Researcher: The target is a Txe/YoeB family addiction module toxin from Lactobacillales: MIFENKQDVLQLAPTFVLKQHRSVTKKDVPELIKRGLKDEYDEILEILRRKPTAHVRSNEQLKNYKGLKKAHSMRINGKERVVFTIDKVNQIVWIWSAFGHYNDN

The starting binder is a nanobody: EVQLVESGGGLVQPGGSLRLSCAASGGTSSSNTMGWFRQAPGKEREFVAAIDIVDGGSAYADSVKGRFTISADNSKNTAYLQMNSLKPEDTAVYYCAKIKGGRAYDWGQGTLVTVSS

Predicted structure:
Amino acid sequence: MIFENKQDVLQLAPTFVLKQHRSVTKKDVPELIKRGLKDEYDEILEILRRKPTAHVRSNEQLKNYKGLKKAHSMRINGKERVVFTIDKVNQIVWIWSAFGHYNDN
Amino acid sequence: EVQLVESGGGLVQPGGSLRLSCAASGGTSSSNTMGWFRQAPGKEREFVAAIDIVDGGSAYADSVKGRFTISADNSKNTAYLQMNSLKPEDTAVYYCAKIKGGRAYDWGQGTLVTVSS
Repeated sequence: MIFENKQDVLQLAPTFVLKQHRSVTKKDVPELIKRGLKDEYDEILEILRRKPTAHVRSNEQLKNYKGLKKAHSMRINGKERVVFTIDKVNQIVWIWSAFGHYNDN
Repeated sequence: EVQLVESGGGLVQPGGSLRLSCAASGGTSSSNTMGWFRQAPGKEREFVAAIDIVDGGSAYADSVKGRFTISADNSKNTAYLQMNSLKPEDTAVYYCAKIKGGRAYDWGQGTLVTVSS
């Protein structure tokens, strides 16, 4: 795996539309704001708009993650991650989780 | 190194309103998140509200949701806390701070809010 330079990714034109599930906008994002992690989350959003497959922020595919096939994560910090899926046909990235443990319901 | 100065505290009757201001100076960049905290006598300082000054996203403690509104005016480097429907339990010294990485820092000096008949 070759890590990419995130600054080069951020110079690309955005081609994906982001969709945040209701629990992300109503619960996770306010918690990120409260904890001072919103800046890191916003950077991940800009990366996802441009190249959601980029090898930045420890992007990794989650195997057999509960009901989500081909889910990926990017790290906000050492503890928190954004969990997302990529619909390449419609150019949509769905954000399923941005705070808390993504492994369990 | 940002310096934060709170103002707008005072005495108000239950059900009344106050608007607190948190003015930032010093020109040192740190975090895009500004928060309000409060401390009643004999109690721990507790979170009240926070705002991302770039996009206006906000978070509130459950005890103030629907009554308090946080906002920012970047042209004045100032965040505001509009407090409506005030209750005696809102009585506290209110502090603003920057928030990053799970920590609050660059605390202001505080402004006293007293809600009493």

Where do they meet?

Modeller: On a mostly helical stretch of the target from Val29 to Asp42, with Gly36 in a loop between helices. Numbering is sequential along each chain and follows no antibody scheme. All structures and binding effects here are computed, and would take experiments to confirm.

In the binder's CDR2, Asp52 and Asp55 form salt bridges with target Lys38, while Ala59 rests against target Pro30, Ile33 and Lys34. Binder framework residue Phe47 also meets that Lys34, and Asn32 in CDR1 hydrogen-bonds to target Asp39. CDR3 runs along target Arg35, Gly36, Asp39 and Glu40. Each swap is made in the binder's parent sequence, meaning the best design so far.

Researcher: Can Asp52 to Glu be regarded as beneficial for engaging the target?

Modeller: No, it is predicted to be highly detrimental. Asp52 lies against target Lys38 and pairs with its charge, whereas the Glu design has no reliably modelled pose. Glu keeps the charge but adds a methylene, so the exact placement of the carboxylate may matter.

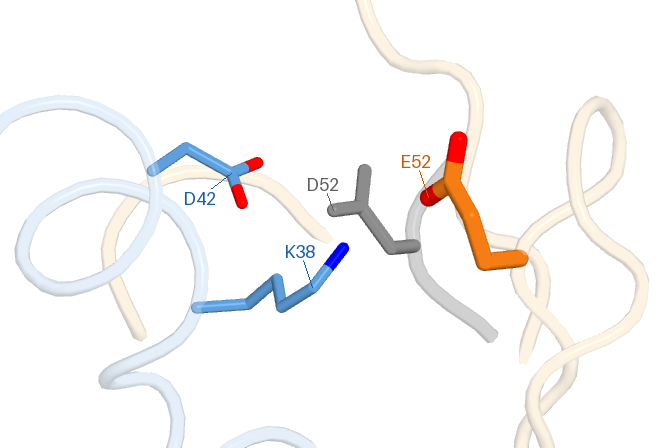
Asp52 to Glu, with the old side chain in gray, the new one in orange and target Lys38 and Asp42 in blue. Only one of the repeated predictions is pictured each time, with dashes for its possible hydrogen bonds; the text follows the consensus of the predictions, so the two can differ.

Researcher: Which way does binding move with Gly57 to Leu?

Modeller: Upward: predicted binding improves. Gly57 in CDR2 only grazes target Ile33, while Leu lightly touches Val29, Ile33 and Lys38, perhaps covering some nonpolar surface. CDR3 adjusts too. Binder Lys100 trades its salt bridge with target Asp39 for packing, Gly101 gains a backbone hydrogen bond to target Glu40, and Gly102 shifts its backbone bond from target Arg35 to Gly36. Leu57 joins the parent sequence.

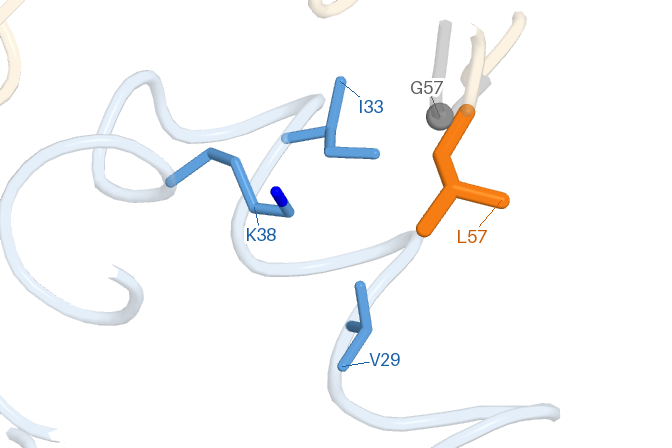
Gly57 to Leu, with target Val29, Ile33 and Lys38.

Researcher: Would one anticipate the Lys100 to Tyr design binding less well than the parent sequence?

Modeller: Yes, weaker binding is anticipated. Both side chains lean on target Asp39 from CDR3, so the contacts alone don't explain it. A positive charge plausibly suits the target's acidic Asp39 and Glu40 even without a steady salt bridge. Lys100 stays.

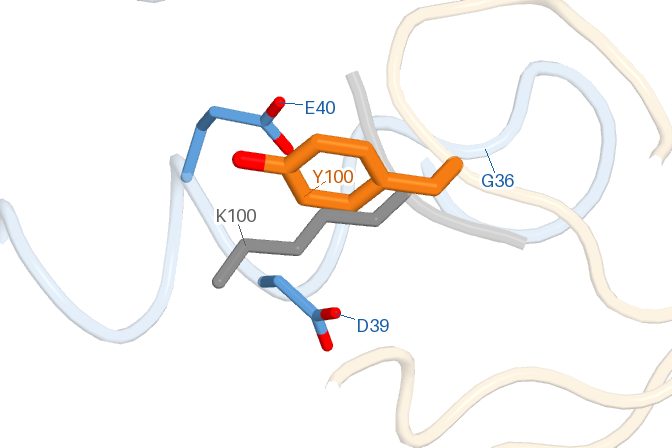
Lys100 to Tyr, with target Gly36, Asp39 and Glu40.

Researcher: Does Asp52 to Trp count as a beneficial swap?

Modeller: No, it is computed to be detrimental. Trp spreads across target Ile33, Lys38 and Asp39, and binder Thr33 gains contact with target Ile33. But the salt bridge from position 52 to target Lys38 disappears, as does the one from binder Asp55. The added packing apparently cannot repay the lost charge pairing.

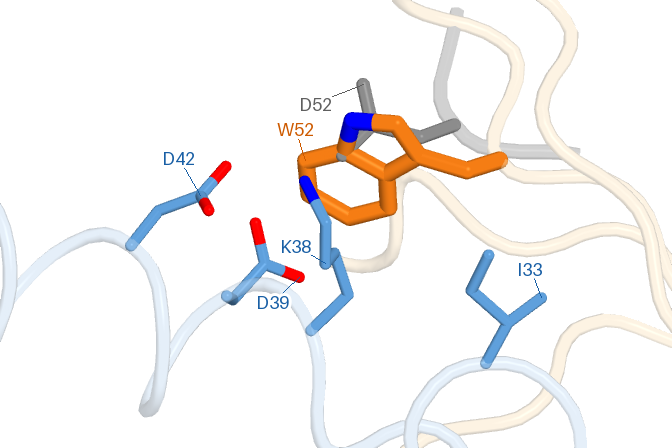
Asp52 to Trp, with target Ile33, Lys38, Asp39 and Asp42.

Researcher: For Thr28 to Ser, what is the direction of any change in binding?

Modeller: No change is predicted either way. Neither residue makes lasting contact with the target from this CDR1 position, so the lost methyl group probably has little to do. The parent sequence keeps Thr28.

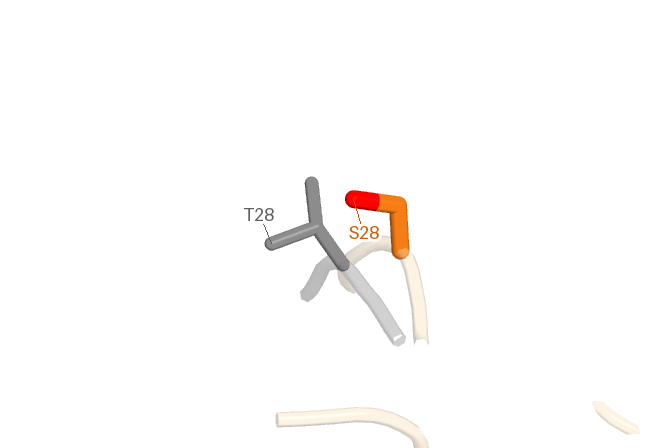
Thr28 to Ser, with no target residue near enough to draw.

Researcher: Should we expect Asp55 to Val to weaken binding?

Modeller: Yes, much weaker binding is expected. Asp55 forms a salt bridge with target Lys38, which Val merely brushes. The swap also removes a negative charge near target Asp42, but any relief from that repulsion seems small beside the loss of the bridge.

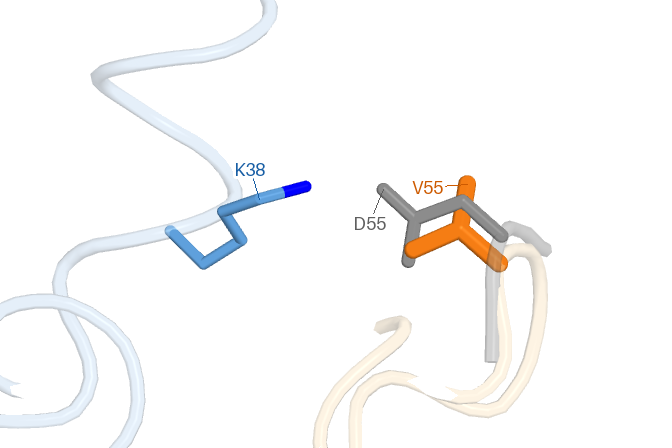
Asp55 to Val, with target Lys38.

Researcher: Can Tyr105 to Thr be considered beneficial?

Modeller: Yes, the prediction is that it helps binding. This CDR3 position has no steady contact with the target before or after, so the contacts offer no explanation. A smaller, branched side chain might alter how the loop sits, though that is conjecture. Thr105 is carried forward with Leu57.

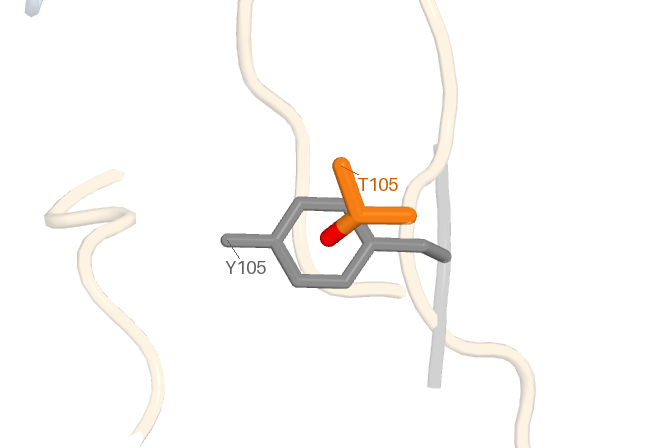
Tyr105 to Thr, with no target residue close enough to show.

Researcher: In which direction does Gly102 to Ile take binding?

Modeller: Downward: modelled binding deteriorates sharply. Gly102 in CDR3 bonds backbone to backbone with target Gly36, whereas Ile only skims Arg35 and Gly36. Binder Asn32 also loses its backbone bond to target Asp39, and binder Ile99 its packing against target Gly36. New contacts from binder Leu57 and Tyr60 do not make up the difference. The close approach may depend on glycine's small size or backbone freedom.

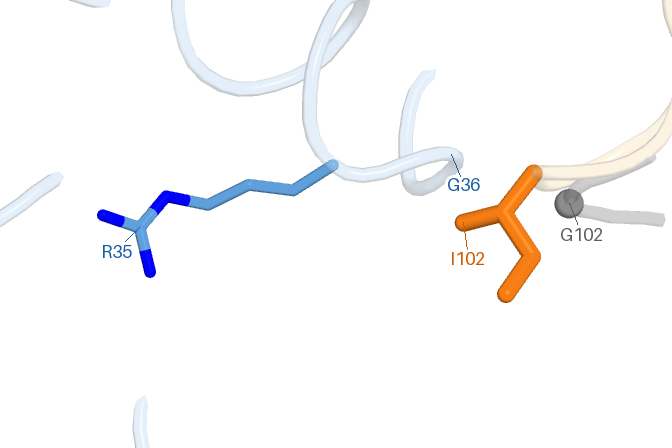
Gly102 to Ile, with the old binder laid onto the new pose beside target Arg35 and Gly36.

Researcher: Would the Ile99 to Leu design be expected to bind less well than the parent sequence?

Modeller: No, one would anticipate better binding. Both isomers sit against target Gly36 from CDR3, so no new contact accounts for the gain. Moving the branch point away from the backbone may ease the fit against the target's loop. Leu99 enters the parent sequence.

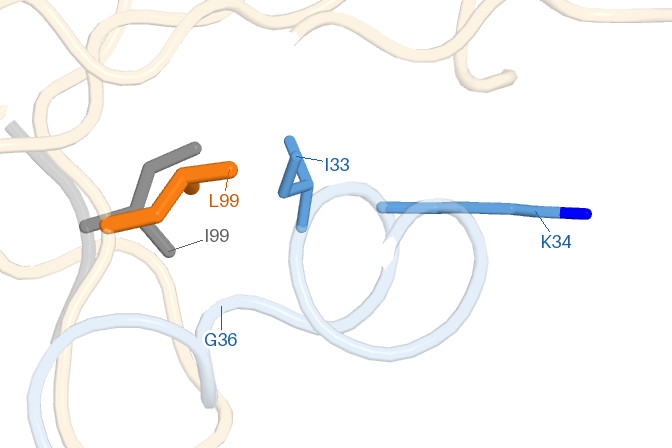
Ile99 to Leu, with target Ile33, Lys34 and Gly36.

Researcher: Is Ile53 to Thr beneficial for engaging the target?

Modeller: No, it is predicted to be inconsequential. Although it neighbours Asp52 in CDR2, position 53 holds no steady target contact with either side chain. Binder Asn32 picks up some packing against target Asp39, to no evident benefit. Ile53 remains.

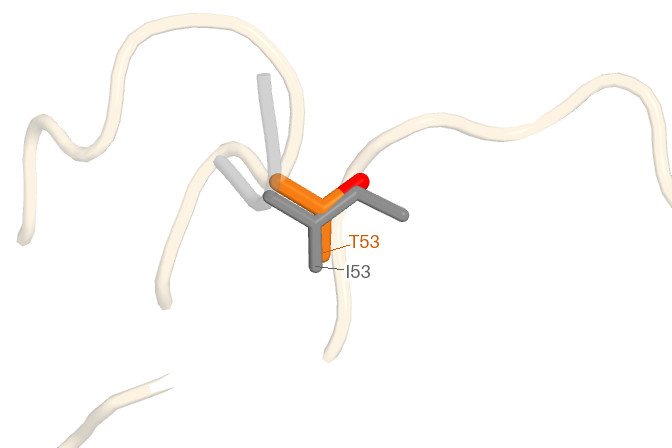
Ile53 to Thr, with no target residue within drawing range.

Researcher: Which way, if any, does binding shift with Ala59 to Leu?

Modeller: Steeply downward, by the prediction. The methyl group of Ala59 tucks against target Pro30 and Ile33, and with Leu there is no trustworthy pose. The likely reason is that CDR2 lies too close to the helix here to admit a larger side chain, even a hydrophobic one.

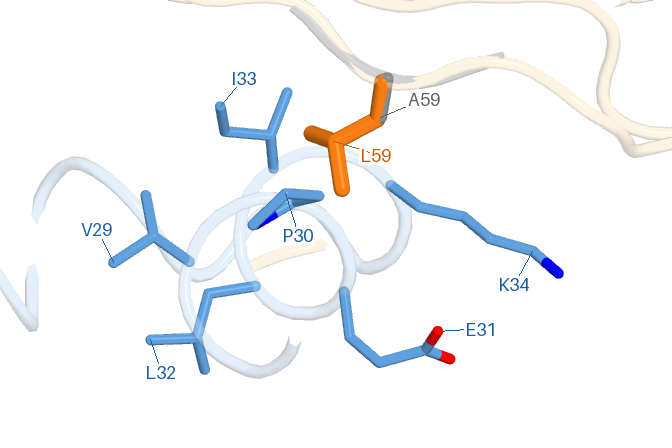
Ala59 to Leu, laid onto the earlier design's pose, with target residues Val29 through Lys34.

Researcher: Would one anticipate weaker binding from Ala104 to Gly?

Modeller: No, comparable binding is anticipated. Neither residue engages the target consistently from this part of CDR3, and any flexibility that glycine adds seems to matter little. Ala104 is retained.

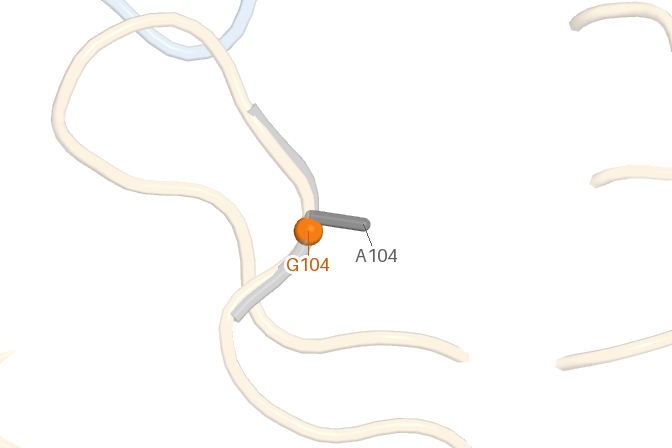
Ala104 to Gly, with no target residue near enough to draw.

Researcher: Can Thr28 to Ser be regarded as beneficial now that the parent sequence carries Leu99 and Thr105?

Modeller: No, it is again computed to be inconsequential. Position 28 still lacks a stable contact with the target as either Thr or Ser, so the CDR3 swaps appear to give it no new role. Thr28 stays.

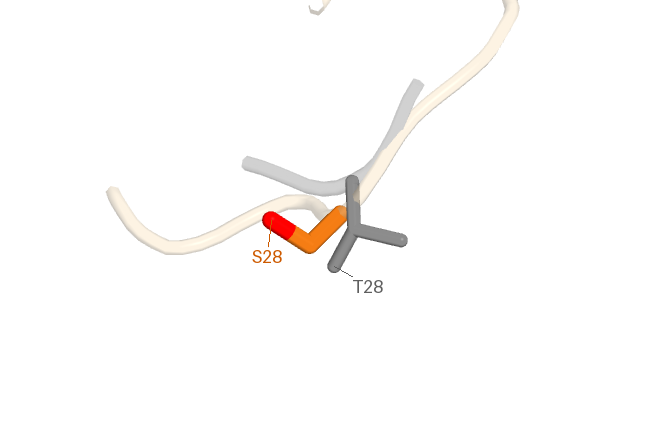
Thr28 to Ser in the updated parent sequence, with no target residue close enough to show.

Researcher: For Ala59 to Ser, what is the direction of any change?

Modeller: Predicted binding stays about level. Ser keeps the packing against target Pro30 and Ile33 and adds a hydrogen bond to the Pro30 backbone. It seems small enough to fit, but the new bond may only repay the cost of taking a hydroxyl out of water. The parent sequence keeps Ala59.

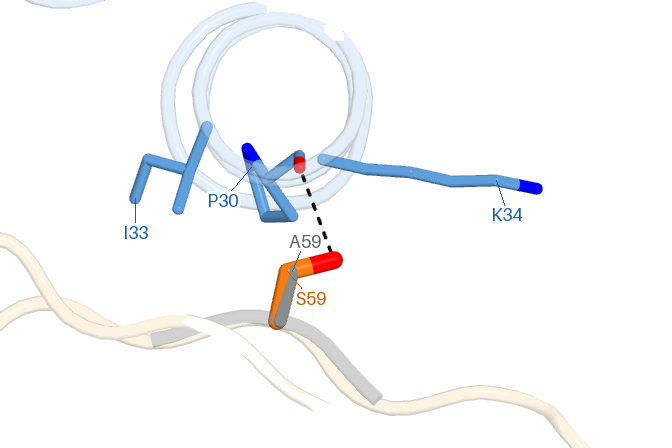
Ala59 to Ser, with target Pro30, Ile33 and Lys34.

Researcher: Should the Ala59 to Phe design bind less well than the parent sequence?

Modeller: Yes, far weaker binding is expected. Where Ala fits against target Pro30 and Ile33, Phe leaves the binder without a dependable placement. As with Leu, crowding against the helix is the natural inference.

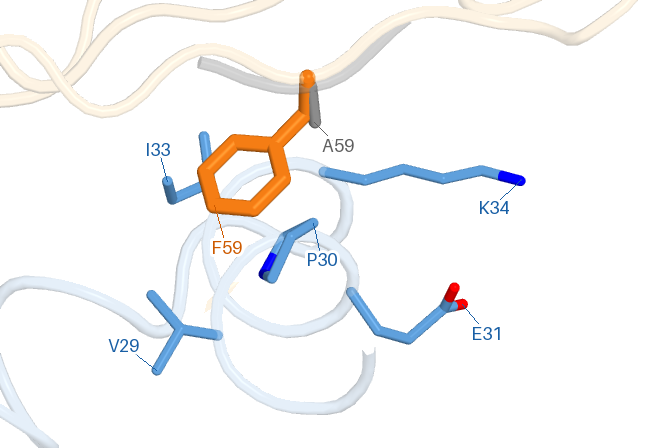
Ala59 to Phe, laid onto the earlier design's pose, with target Val29, Pro30, Glu31, Ile33 and Lys34.

Researcher: Does Gly102 to Ser benefit engagement of the target?

Modeller: No, it is modelled as strongly detrimental. The backbone hydrogen bond to target Gly36 gives way to glancing contact with Arg35 and Gly36, although binder Ala59 gains packing against target Lys34. Since small, polar Ser shares the fate of bulky Ile, this position probably needs glycine itself.

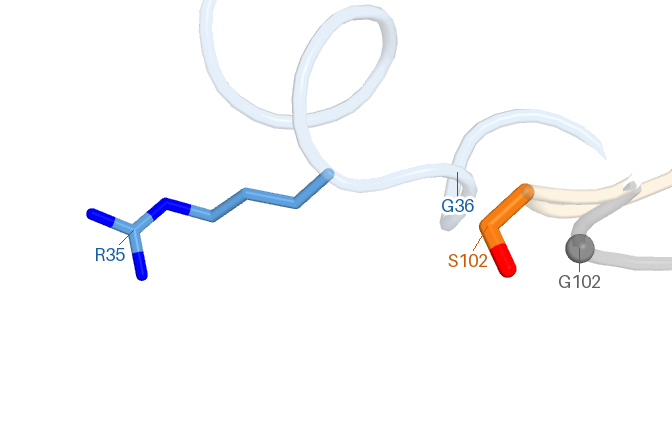
Gly102 to Ser, with the old binder laid onto the new pose beside target Arg35 and Gly36.

Researcher: Where does Ala59 to Tyr send binding?

Modeller: Downward: computed binding deteriorates greatly. Ala's seat on target Pro30 and Ile33 is replaced by a pose too uncertain to read contacts from. Tyr has a hydroxyl, like the tolerated Ser, yet behaves like Leu and Phe, which points to size as the limit.

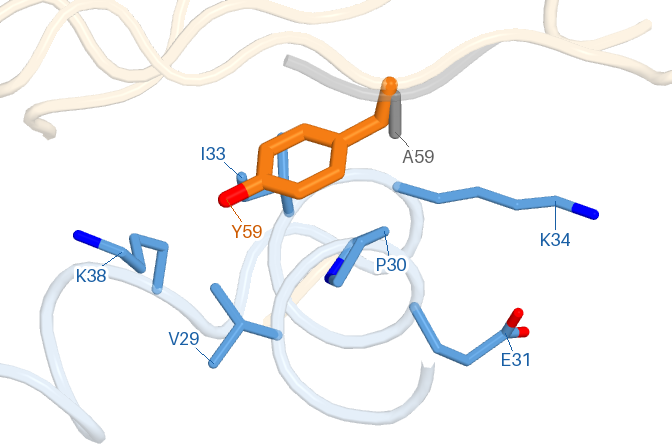
Ala59 to Tyr, laid onto the earlier design's pose, with target residues including Pro30, Ile33, Lys34 and Lys38.

Researcher: Would one anticipate a loss of binding with Ile51 to Val?

Modeller: No, similar binding is anticipated. Either side chain makes only faint contact with target Ile33 from CDR2, so trimming a carbon probably changes little at the interface. Ile51 stays.

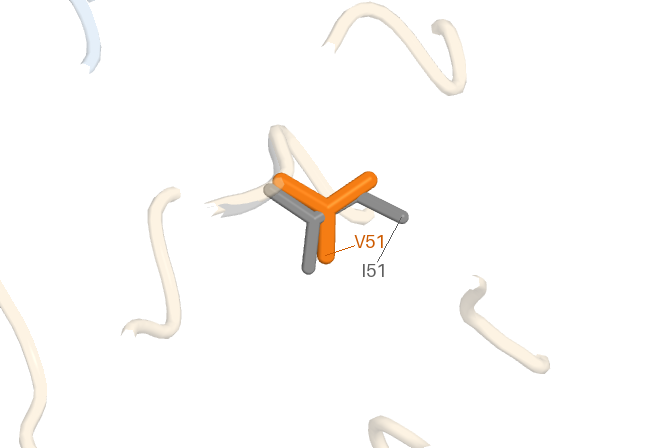
Ile51 to Val, with no target residue near enough to draw.

Researcher: Which design is best overall?

Modeller: The one combining Gly57 to Leu, Tyr105 to Thr and Ile99 to Leu. It is predicted to bind far better than the starting nanobody, and its interface is modelled with confidence. Its sequence is: EVQLVESGGGLVQPGGSLRLSCAASGGTSSSNTMGWFRQAPGKEREFVAAIDIVDGLSAYADSVKGRFTISADNSKNTAYLQMNSLKPEDTAVYYCAKLKGGRATDWGQGTLVTVSS

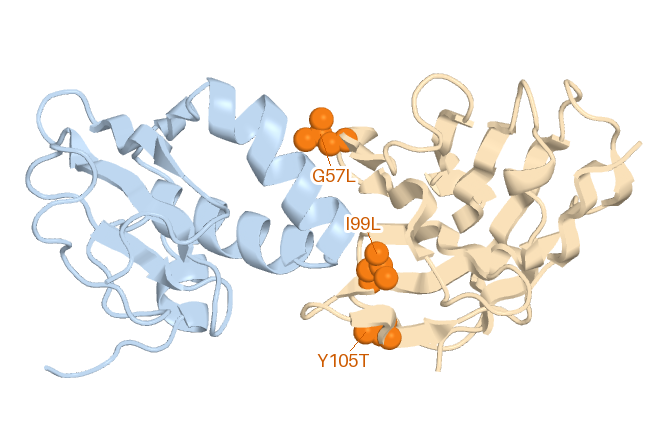
The whole final complex, with the target in pale blue, the binder in pale orange and the changed side chains Leu57, Leu99 and Thr105 as orange spheres.

Researcher: What does this target want from a binder?

Modeller: The predictions favor short acidic side chains around target Lys38, supplied by binder Asp52 and Asp55, and a positive Lys100 near target Asp39 and Glu40. They favor close backbone contact with target Gly36 through binder Gly101 and Gly102, with Leu99 packed alongside. Against the target helix bearing Val29, Pro30 and Ile33, they prefer Leu to Gly at binder position 57, but a small Ala or Ser at 59. Thr is preferred to Tyr at binder position 105, for reasons the contacts leave open. Binder Asn32 and Phe47 also touch the target, though no swap tests them.

The things to avoid, by these predictions, are bulk at binder position 59, replacing Gly102, lengthening Asp52, and trading the charges at 52, 55 or 100 for hydrophobic or aromatic side chains. Modest swaps at 28, 51, 53 and 104 are expected to make little difference.